Designing a minibinder against a bacterial DUF3240 protein

The surface our binder covers is made mostly of β-strands and their adjoining loops, and it mixes nonpolar, aromatic and charged side chains. It belongs to a bacterial DUF3240 domain-containing protein. Nothing here was measured: the structures and the effects on binding are all computed.

Target sequence: MKLIVVMSIEEYADHLRKLFITHKVPVYSEAPIQGFKLHQEQHEQDDWFVHRHLTIYSHLIFAFVAADKAQELLSAIENYSKENKLLNPIRAFQLAVENAV

Starting design, an 88-residue minibinder: GDDDDDDADYPYVAVVRLRLSPSNDPVIASFFAFLAEASDQLPFRARLRIEREGGGTYLVFEVRFKSEDDAAAFKPAADRLLARVRSQ

Predicted complex (target, then binder):
């Protein structure tokens, strides 16, 4: 089993929801995320994330899926990004889940 | 078996445990965003397991680093982020 995670700007969220449903993943979780503005610039005193530029991501979807479904979704997201020449990238990744509920 | 190679290459460990529930989805999401940002900056390996305890279900992330300093910095940085999200 895999956990798939998809990060985007909020403007893409509706399409991503539809994409999950179209690919038969009707159960997913989602939440707004704070764009991690690495302008918490306490330069010499800050943690190792403080030198990052502003992240654009404001929305996150995650779901527990079979491994083949995770790969299918990753491919579909990549195709959506390419075909529509998205100005703001979508970031997607998967984690292996060792013990599932 | 096959886990020992990653353990040897990434000997320094930070553990983050998050309750899996719909009310905690914003905290979980923020942690994933934090992991994504970390993966752009430094090498680590993350393993996820599910624990059931006291009627609750928990996501347990074992995050392994090549550097002791990175592991020692990771947990407090994660805790500060999660505390901010929970206060909202």
């Amino acid at each position: 089993m895999k956990l798939i995670v998809v990060m985007s700007i909020e403007e893409y969220a509706d399409h991503l929801r539809k994409l999950f449903i179209t690919h038969k993943v009707p159960v997913y979780s989602e939440a707004p995320i704070q764009g991690f503005k690495l302008h918490q610039e306490q330069h010499e005193q800050d943690d190792w994330f403080v030198h990052r530029h502003l992240t654009i991501y404001s929305h996150l979807i995650f779901a527990f899926v079979a491994a083949d479904k995770a790969q299918e979704l990753l491919s579909a997201i990549e195709n959506y990004s390419k075909e529509n020449k998205l100005l703001n990238p979508i970031r997607a990744f998967q984690l292996a889940v060792e013990n599932a509920v | 078996g096959d886990d020992d190679d990653d353990d040897a290459d990434y000997p320094y460990v930070a553990v983050v445990r998050l309750r899996l529930s719909p009310s905690n989805d914003p905290v979980i999401a923020s942690f994933f965003a934090f992991l994504a940002e970390a993966s752009d900056q430094l090498p680590f390996r993350a393993r996820l397991r599910i624990e059931r305890e006291g009627g609750g279900t928990y996501l347990v992330f074992e995050v392994r680093f090549k550097s002791e300093d990175d592991a020692a910095a990771f947990k407090p940085a994660a805790d500060r982020l999660l505390a901010r999200v929970r206060s909202q």

Every swap is made in the binder, and each mutant is built on and compared with the running best, initially the starting design.

1. In the binder's second helix, Asp40 forms a salt bridge with target Arg91, and Gln41 rests on target Arg52. With Asp40Pro + Gln41Asn, is the binder predicted to become less sticky? Yes, far less. The modelled complex is too uncertain to read contacts from. Proline removes the charge and tends to disrupt helices, a plausible cause, though the asparagine may contribute.

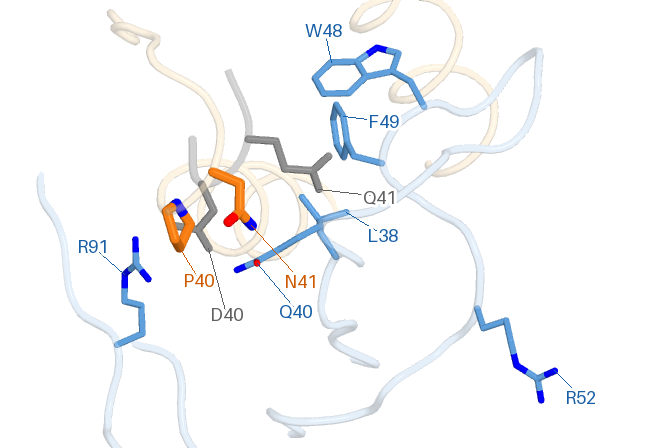
Asp40Pro + Gln41Asn near target Arg52 and Arg91, with old side chains gray, new ones orange and target residues blue. Dashes in these pictures mark polar contacts in a single prediction; the discussion ignores those that don't recur across predictions.

2. On the same helix, Phe34 lies against target Phe49, while Glu37 only grazes the surface. What does Phe34Trp + Glu37Arg do to predicted affinity? It lowers it sharply. Arg37 reaches target Phe36, but Trp34 makes only glancing contacts, and binder Arg80 loses its salt bridge to target Asp47. The larger ring may fit poorly here.

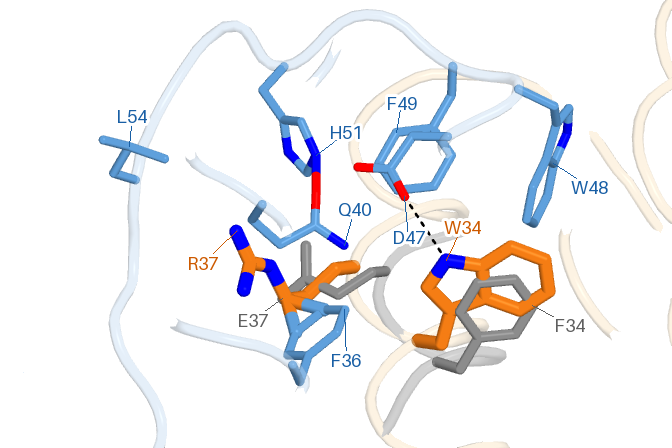
Phe34Trp + Glu37Arg near target Phe36, Trp48 and Phe49.

3. Does Phe34Arg + Gln41Leu, replacing the side chains that meet target Phe49 and Arg52, strengthen predicted binding? No, it gets much weaker. Arg34 lies on target Phe36 instead, and Leu41 finds no lasting partner. Both original contacts are gone, and arginine is probably a poor substitute for phenylalanine among aromatic rings.

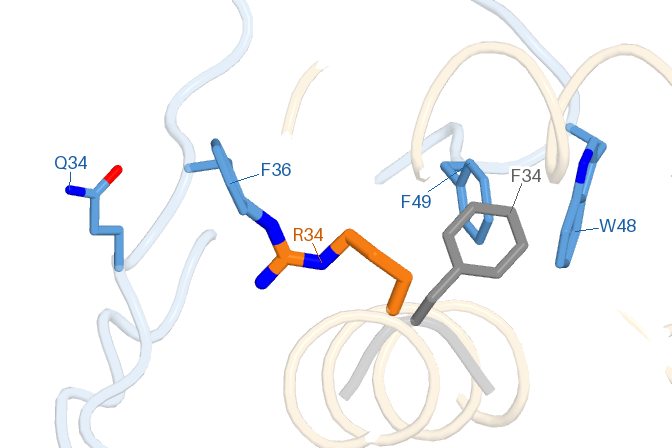
Phe34Arg near target Phe36, Trp48 and Phe49.

4. Also in the second helix, Ser30 brushes target Ile33 and Phe36, while Phe32 sits against target Leu3, Val5, Leu60 and Phe62. Is Ser30Asn + Phe32Tyr expected to make a weaker binder? Yes, much weaker. Asn30 hydrogen-bonds to the backbone of target Pro32 and Gln34 and touches Ile33. Tyr32 keeps the same neighbours, but brings a hydroxyl into a nonpolar patch, where shedding its water may be costly.

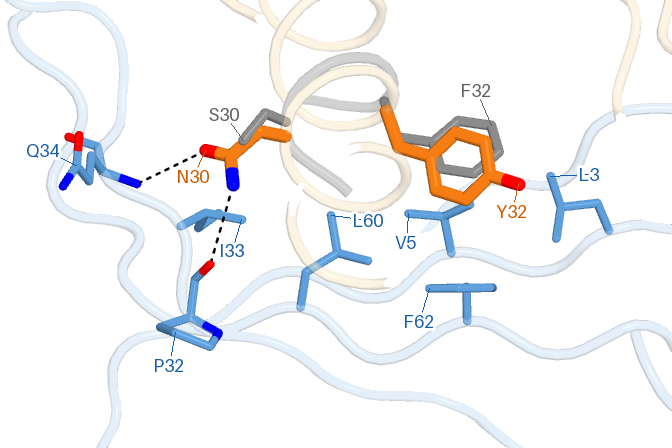
Ser30Asn + Phe32Tyr with target Leu3, Val5, Pro32, Gln34, Leu60 and Phe62.

5. Binder Phe34 meets target Phe49, and Leu42, in the loop after the helix, meets target Trp48. With Phe34Ile + Leu42Ile, does the modelled binder become less sticky? Yes, less sticky. Neither isoleucine keeps a steady contact, and the Arg80 salt bridge to target Asp47 goes too. Being nonpolar seems insufficient: shape and reach probably matter as well.

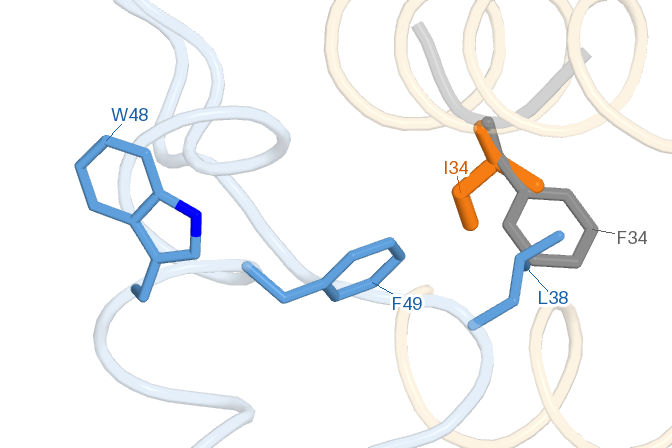
Phe34Ile near target Leu38, Trp48 and Phe49.

6. In the second helix, Ile28 leans on target Phe62, and Asp40 pairs with target Arg91. Tell me what Ile28Tyr + Asp40Glu does to predicted affinity. It lowers it greatly, and no reliable binding arrangement emerges. Glutamate keeps the charge, so perhaps the salt bridge needs aspartate's length, or perhaps tyrosine is too bulky. This pair cannot tell us which.

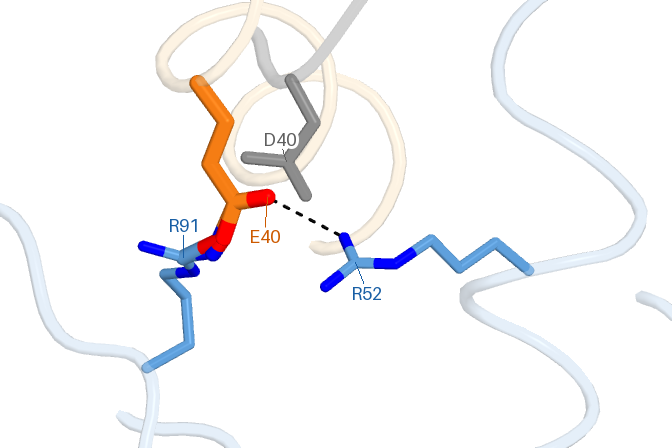
Asp40Glu near target Arg52 and Arg91.

7. Ser30 has only light contact with target Ile33 and Phe36, and Asp69, in the third helix, has no steady partner. Does Ser30Asn + Asp69Arg strengthen computed binding? Yes, and this mutant becomes the running best. Asn30 again bonds to the backbone of target Pro32 and Gln34, Arg69 skims target Trp48, and binder Asp25 gains a hydrogen bond to target Ser29. The amide's bonds are an attractive explanation, though neither swap is tested alone. Suspicion for mutant 4 now falls on its tyrosine.

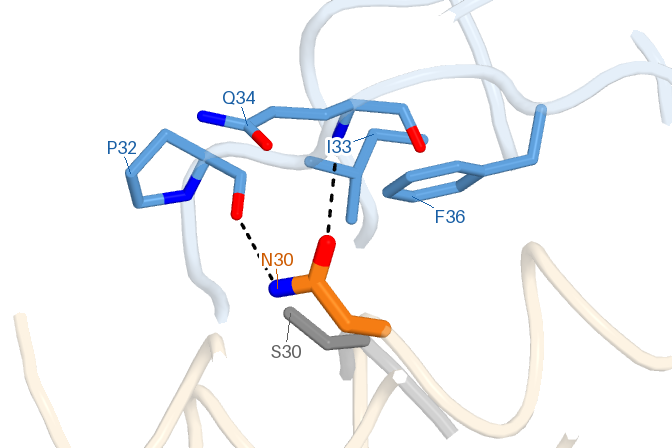
Ser30Asn beside target Pro32, Ile33, Gln34 and Phe36.

8. In the running best's second helix, Pro26 touches target Ala31, and Phe32 touches target Leu3, Val5, Phe62 and Leu95. Does Pro26Arg + Phe32Leu make a weaker binder in the prediction? No, a stronger one, and both swaps are carried forward. Arg26 keeps the Ala31 contact, and Leu32 lies against target Leu3, Val5, Leu60 and Phe62. Binder Phe61 now reaches target Leu95, although Ile50 loses a backbone bond to target Glu98. Leucine may settle more easily into the patch, or the helix may benefit from losing proline.

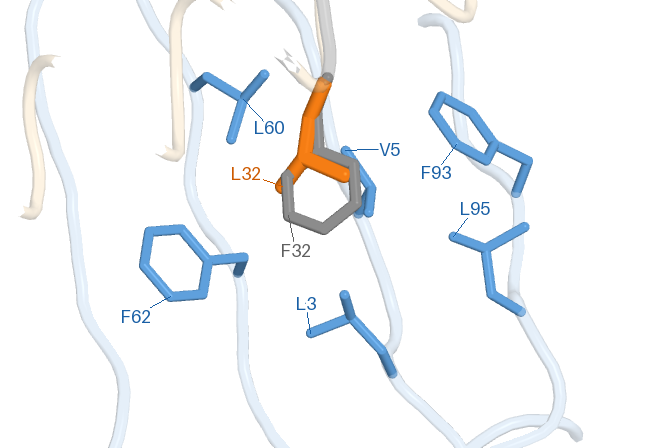
Phe32Leu among target Leu3, Val5, Leu60, Phe62, Phe93 and Leu95.

9. Leu32 now occupies that patch, and Gln88, at the binder's tail, hydrogen-bonds to target Gln34. With Leu32Tyr + Gln88Thr, is the binder expected to become less sticky? Yes, by a wide margin. Thr88 loses the bond, and binder Leu20 and Arg26 lose their contacts with target Phe64 and Ala31. Tyr32 keeps leucine's neighbours, so its hydroxyl is again a suspect.

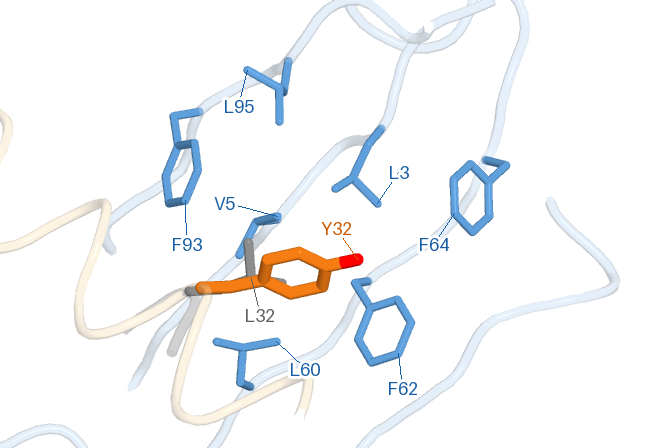
Leu32Tyr among target Leu3, Val5, Leu60 and Phe62.

10. Binder Ala29 sits against target Leu60, next to Asn30 and its bonds to the target backbone. What does Ala29Gln + Asn30Leu do to modelled affinity? It lowers it steeply. Leu30 touches target Phe36, but its side chain cannot hydrogen-bond. Gln29 spreads onto target Ala31 and Phe62, while binder Leu20, Arg26 and Ile28 all lose contacts, as though the longer side chain props the helix away.

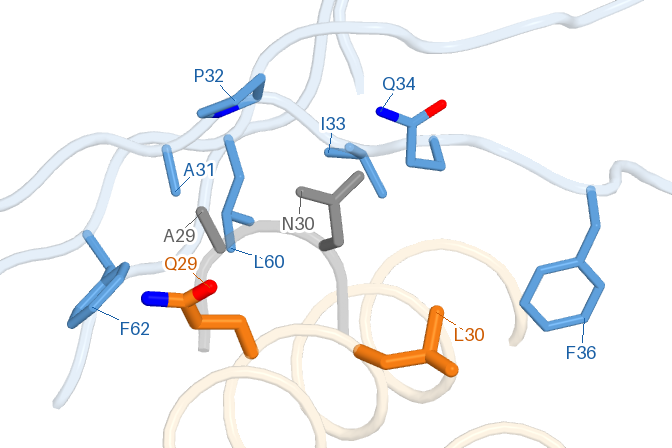
Ala29Gln + Asn30Leu with target Ala31, Pro32, Gln34, Phe36, Leu60 and Phe62.

11. Loop residue Leu42 touches target Trp48, whereas Glu51, on the binder's second strand, has no regular partner. Does Leu42Phe + Glu51Lys strengthen predicted binding? No, it stays about the same, so the running best stands. Phe42 makes no steady contact, Lys51 grazes target Ala100, and binder Ile50 regains its backbone bond to target Glu98. Small gains and losses may cancel.

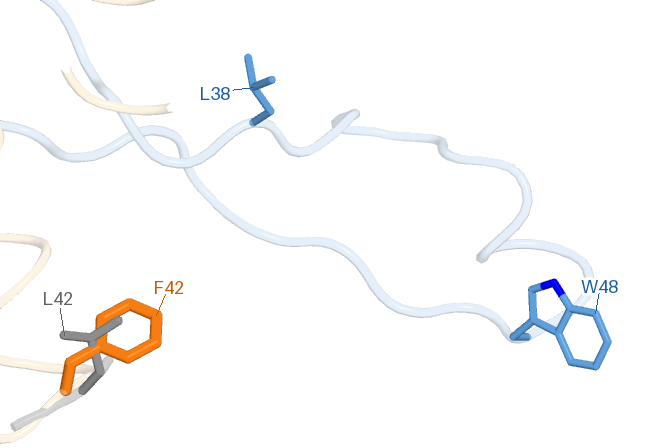
Leu42Phe near target Leu38 and Trp48.

12. Asn30 bonds to the backbone of target Pro32 and Gln34, and Asp70, in the third helix, touches target Trp48. Is Asn30Gln + Asp70Pro predicted to weaken the binder? No, binding is essentially unchanged, and neither swap is kept. Gln30 retains the Gln34 bond and the Ile33 contact, and Pro70 still meets Trp48. The longer amide apparently does enough of the same job.

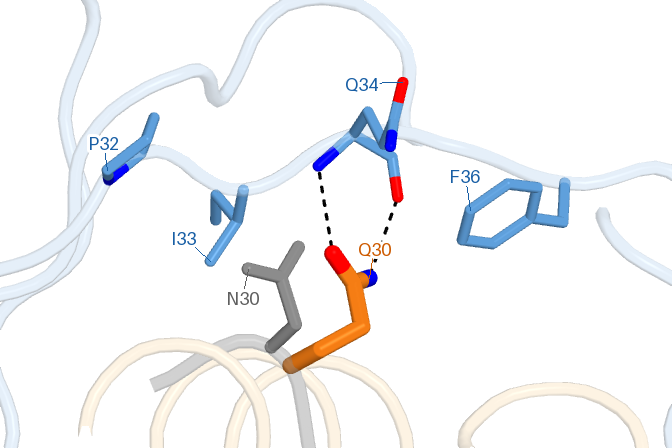
Asn30Gln beside target Pro32, Ile33, Gln34 and Phe36.

13. In the running best, Gln41 touches target Leu38 and bonds to its backbone, while Leu81, in the third helix, rests on target Phe36. With Gln41Phe + Leu81Glu, does the modelled binder become less sticky? No, about equally sticky, and the running best stays. Phe41 finds target Trp48 and His51, and Glu81 has no stable contact. The new aromatic packing may offset the losses, or both positions may matter little.

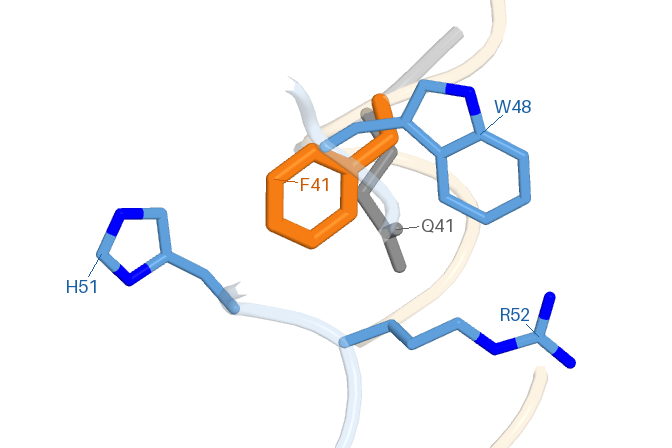
Gln41Phe near target Trp48, His51 and Arg52, with the old binder laid onto the new pose.

14. Leu32 fills the nonpolar patch, and Arg47, on the second strand, forms a salt bridge with target Glu98. Tell me what Leu32Tyr + Arg47Tyr does to computed affinity. It lowers it greatly. Tyr47 gives up the salt bridge and hardly reaches Glu98, while Tyr32 meets the usual neighbours. Tyrosine at 32 has now accompanied a large drop with three different partner swaps, which suggests it is a liability in itself.

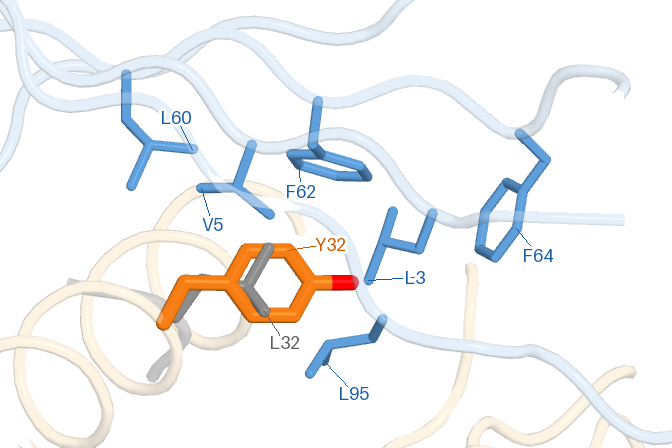
Leu32Tyr among target Leu3, Val5, Leu60, Phe62, Phe64 and Leu95.

15. Helix residue Glu37 only skims the target. Strand residue Leu48 touches target Leu3, Phe64 and Val97, and pairs backbone to backbone with target Ala96 and Glu98. Does Glu37Leu + Leu48Ile strengthen predicted binding? No, it stays much the same, and the swaps are set aside. Leu37 reaches target His53, and Ile48 trades target Phe64 for Leu95. The backbone pairing survives, probably because isoleucine suits a strand well.

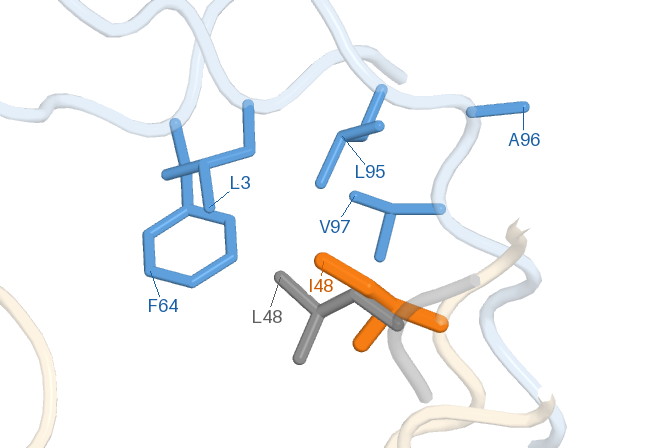
Leu48Ile with target Leu3, Phe64, Leu95, Ala96 and Val97.

16. Binder Ala29 rests on target Leu60, and Leu42 on target Trp48. Is Ala29Leu + Leu42Phe expected to make a weaker binder? Yes, far weaker. Phe42 keeps the Trp48 contact and was tolerated in mutant 11, which points toward position 29. Like glutamine, Leu29 extends to target Ala31 and Phe62 while binder Leu20, Arg26 and Ile28 lose contacts. Polar and nonpolar replacements behave alike, so size is the likely trouble.

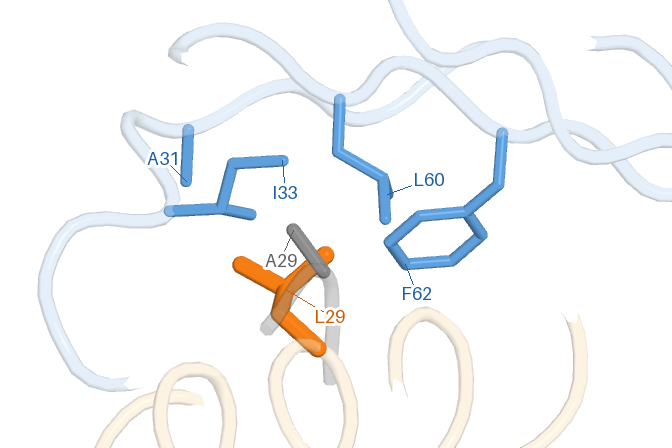
Ala29Leu near target Ala31, Ile33, Leu60 and Phe62.

17. On the binder's third strand, Leu59 touches target Phe64, while helix residue Arg69 brushes target Gln40 and Asp46. With Leu59Asp + Arg69Ile, is the binder predicted to become less sticky? No, about equally sticky, and the running best stands. Asp59 only grazes Phe64, and Ile69 has no steady partner. Binder Glu37 and Gln41 pick up target Phe49, but the contacts do not clearly explain this tolerance.

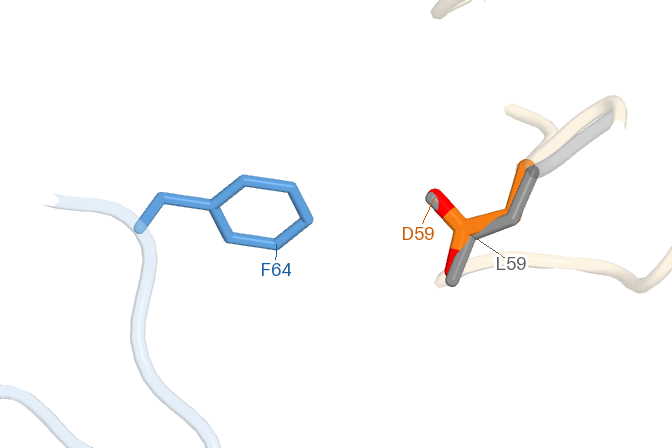
Leu59Asp beside target Phe64.

The best design overall is mutant 8, carrying Pro26Arg + Ser30Asn + Phe32Leu + Asp69Arg. It is predicted to bind far better than the starting design, with a confidently modelled interface.

Final sequence: GDDDDDDADYPYVAVVRLRLSPSNDRVIANFLAFLAEASDQLPFRARLRIEREGGGTYLVFEVRFKSERDAAAFKPAADRLLARVRSQ

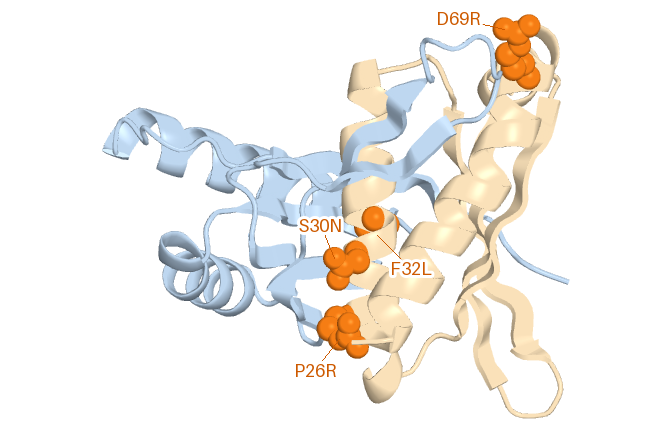
The final complex, target pale blue and binder pale orange, with side chains that differ from the start as orange spheres.

So what does this target want? Since the swaps came in pairs, each preference is an inference. The predictions favor a binder whose second helix lies close against the target's strands, with a small residue at 29 facing target Leu60 and a wholly nonpolar one at 32, leucine in the best design, facing target Leu3, Val5, Leu60 and Phe62. They favor an amide at binder position 30, asparagine or glutamine, that can bond to the target backbone around Gln34.

They also favor keeping binder Ile28 against target Phe62, phenylalanine at binder position 34, and binder Asp40 paired with target Arg91. On the binder's second strand, the best model has Arg47 opposite target Glu98, and leucine or isoleucine serves at 48, where the backbone pairs with the target's. Binder positions 51, 59, 69, 70 and 81 look more forgiving. The changes to avoid, on these predictions, are tyrosine at 32, extra bulk at 29, and replacements for Phe34 or Asp40, even ones that look conservative.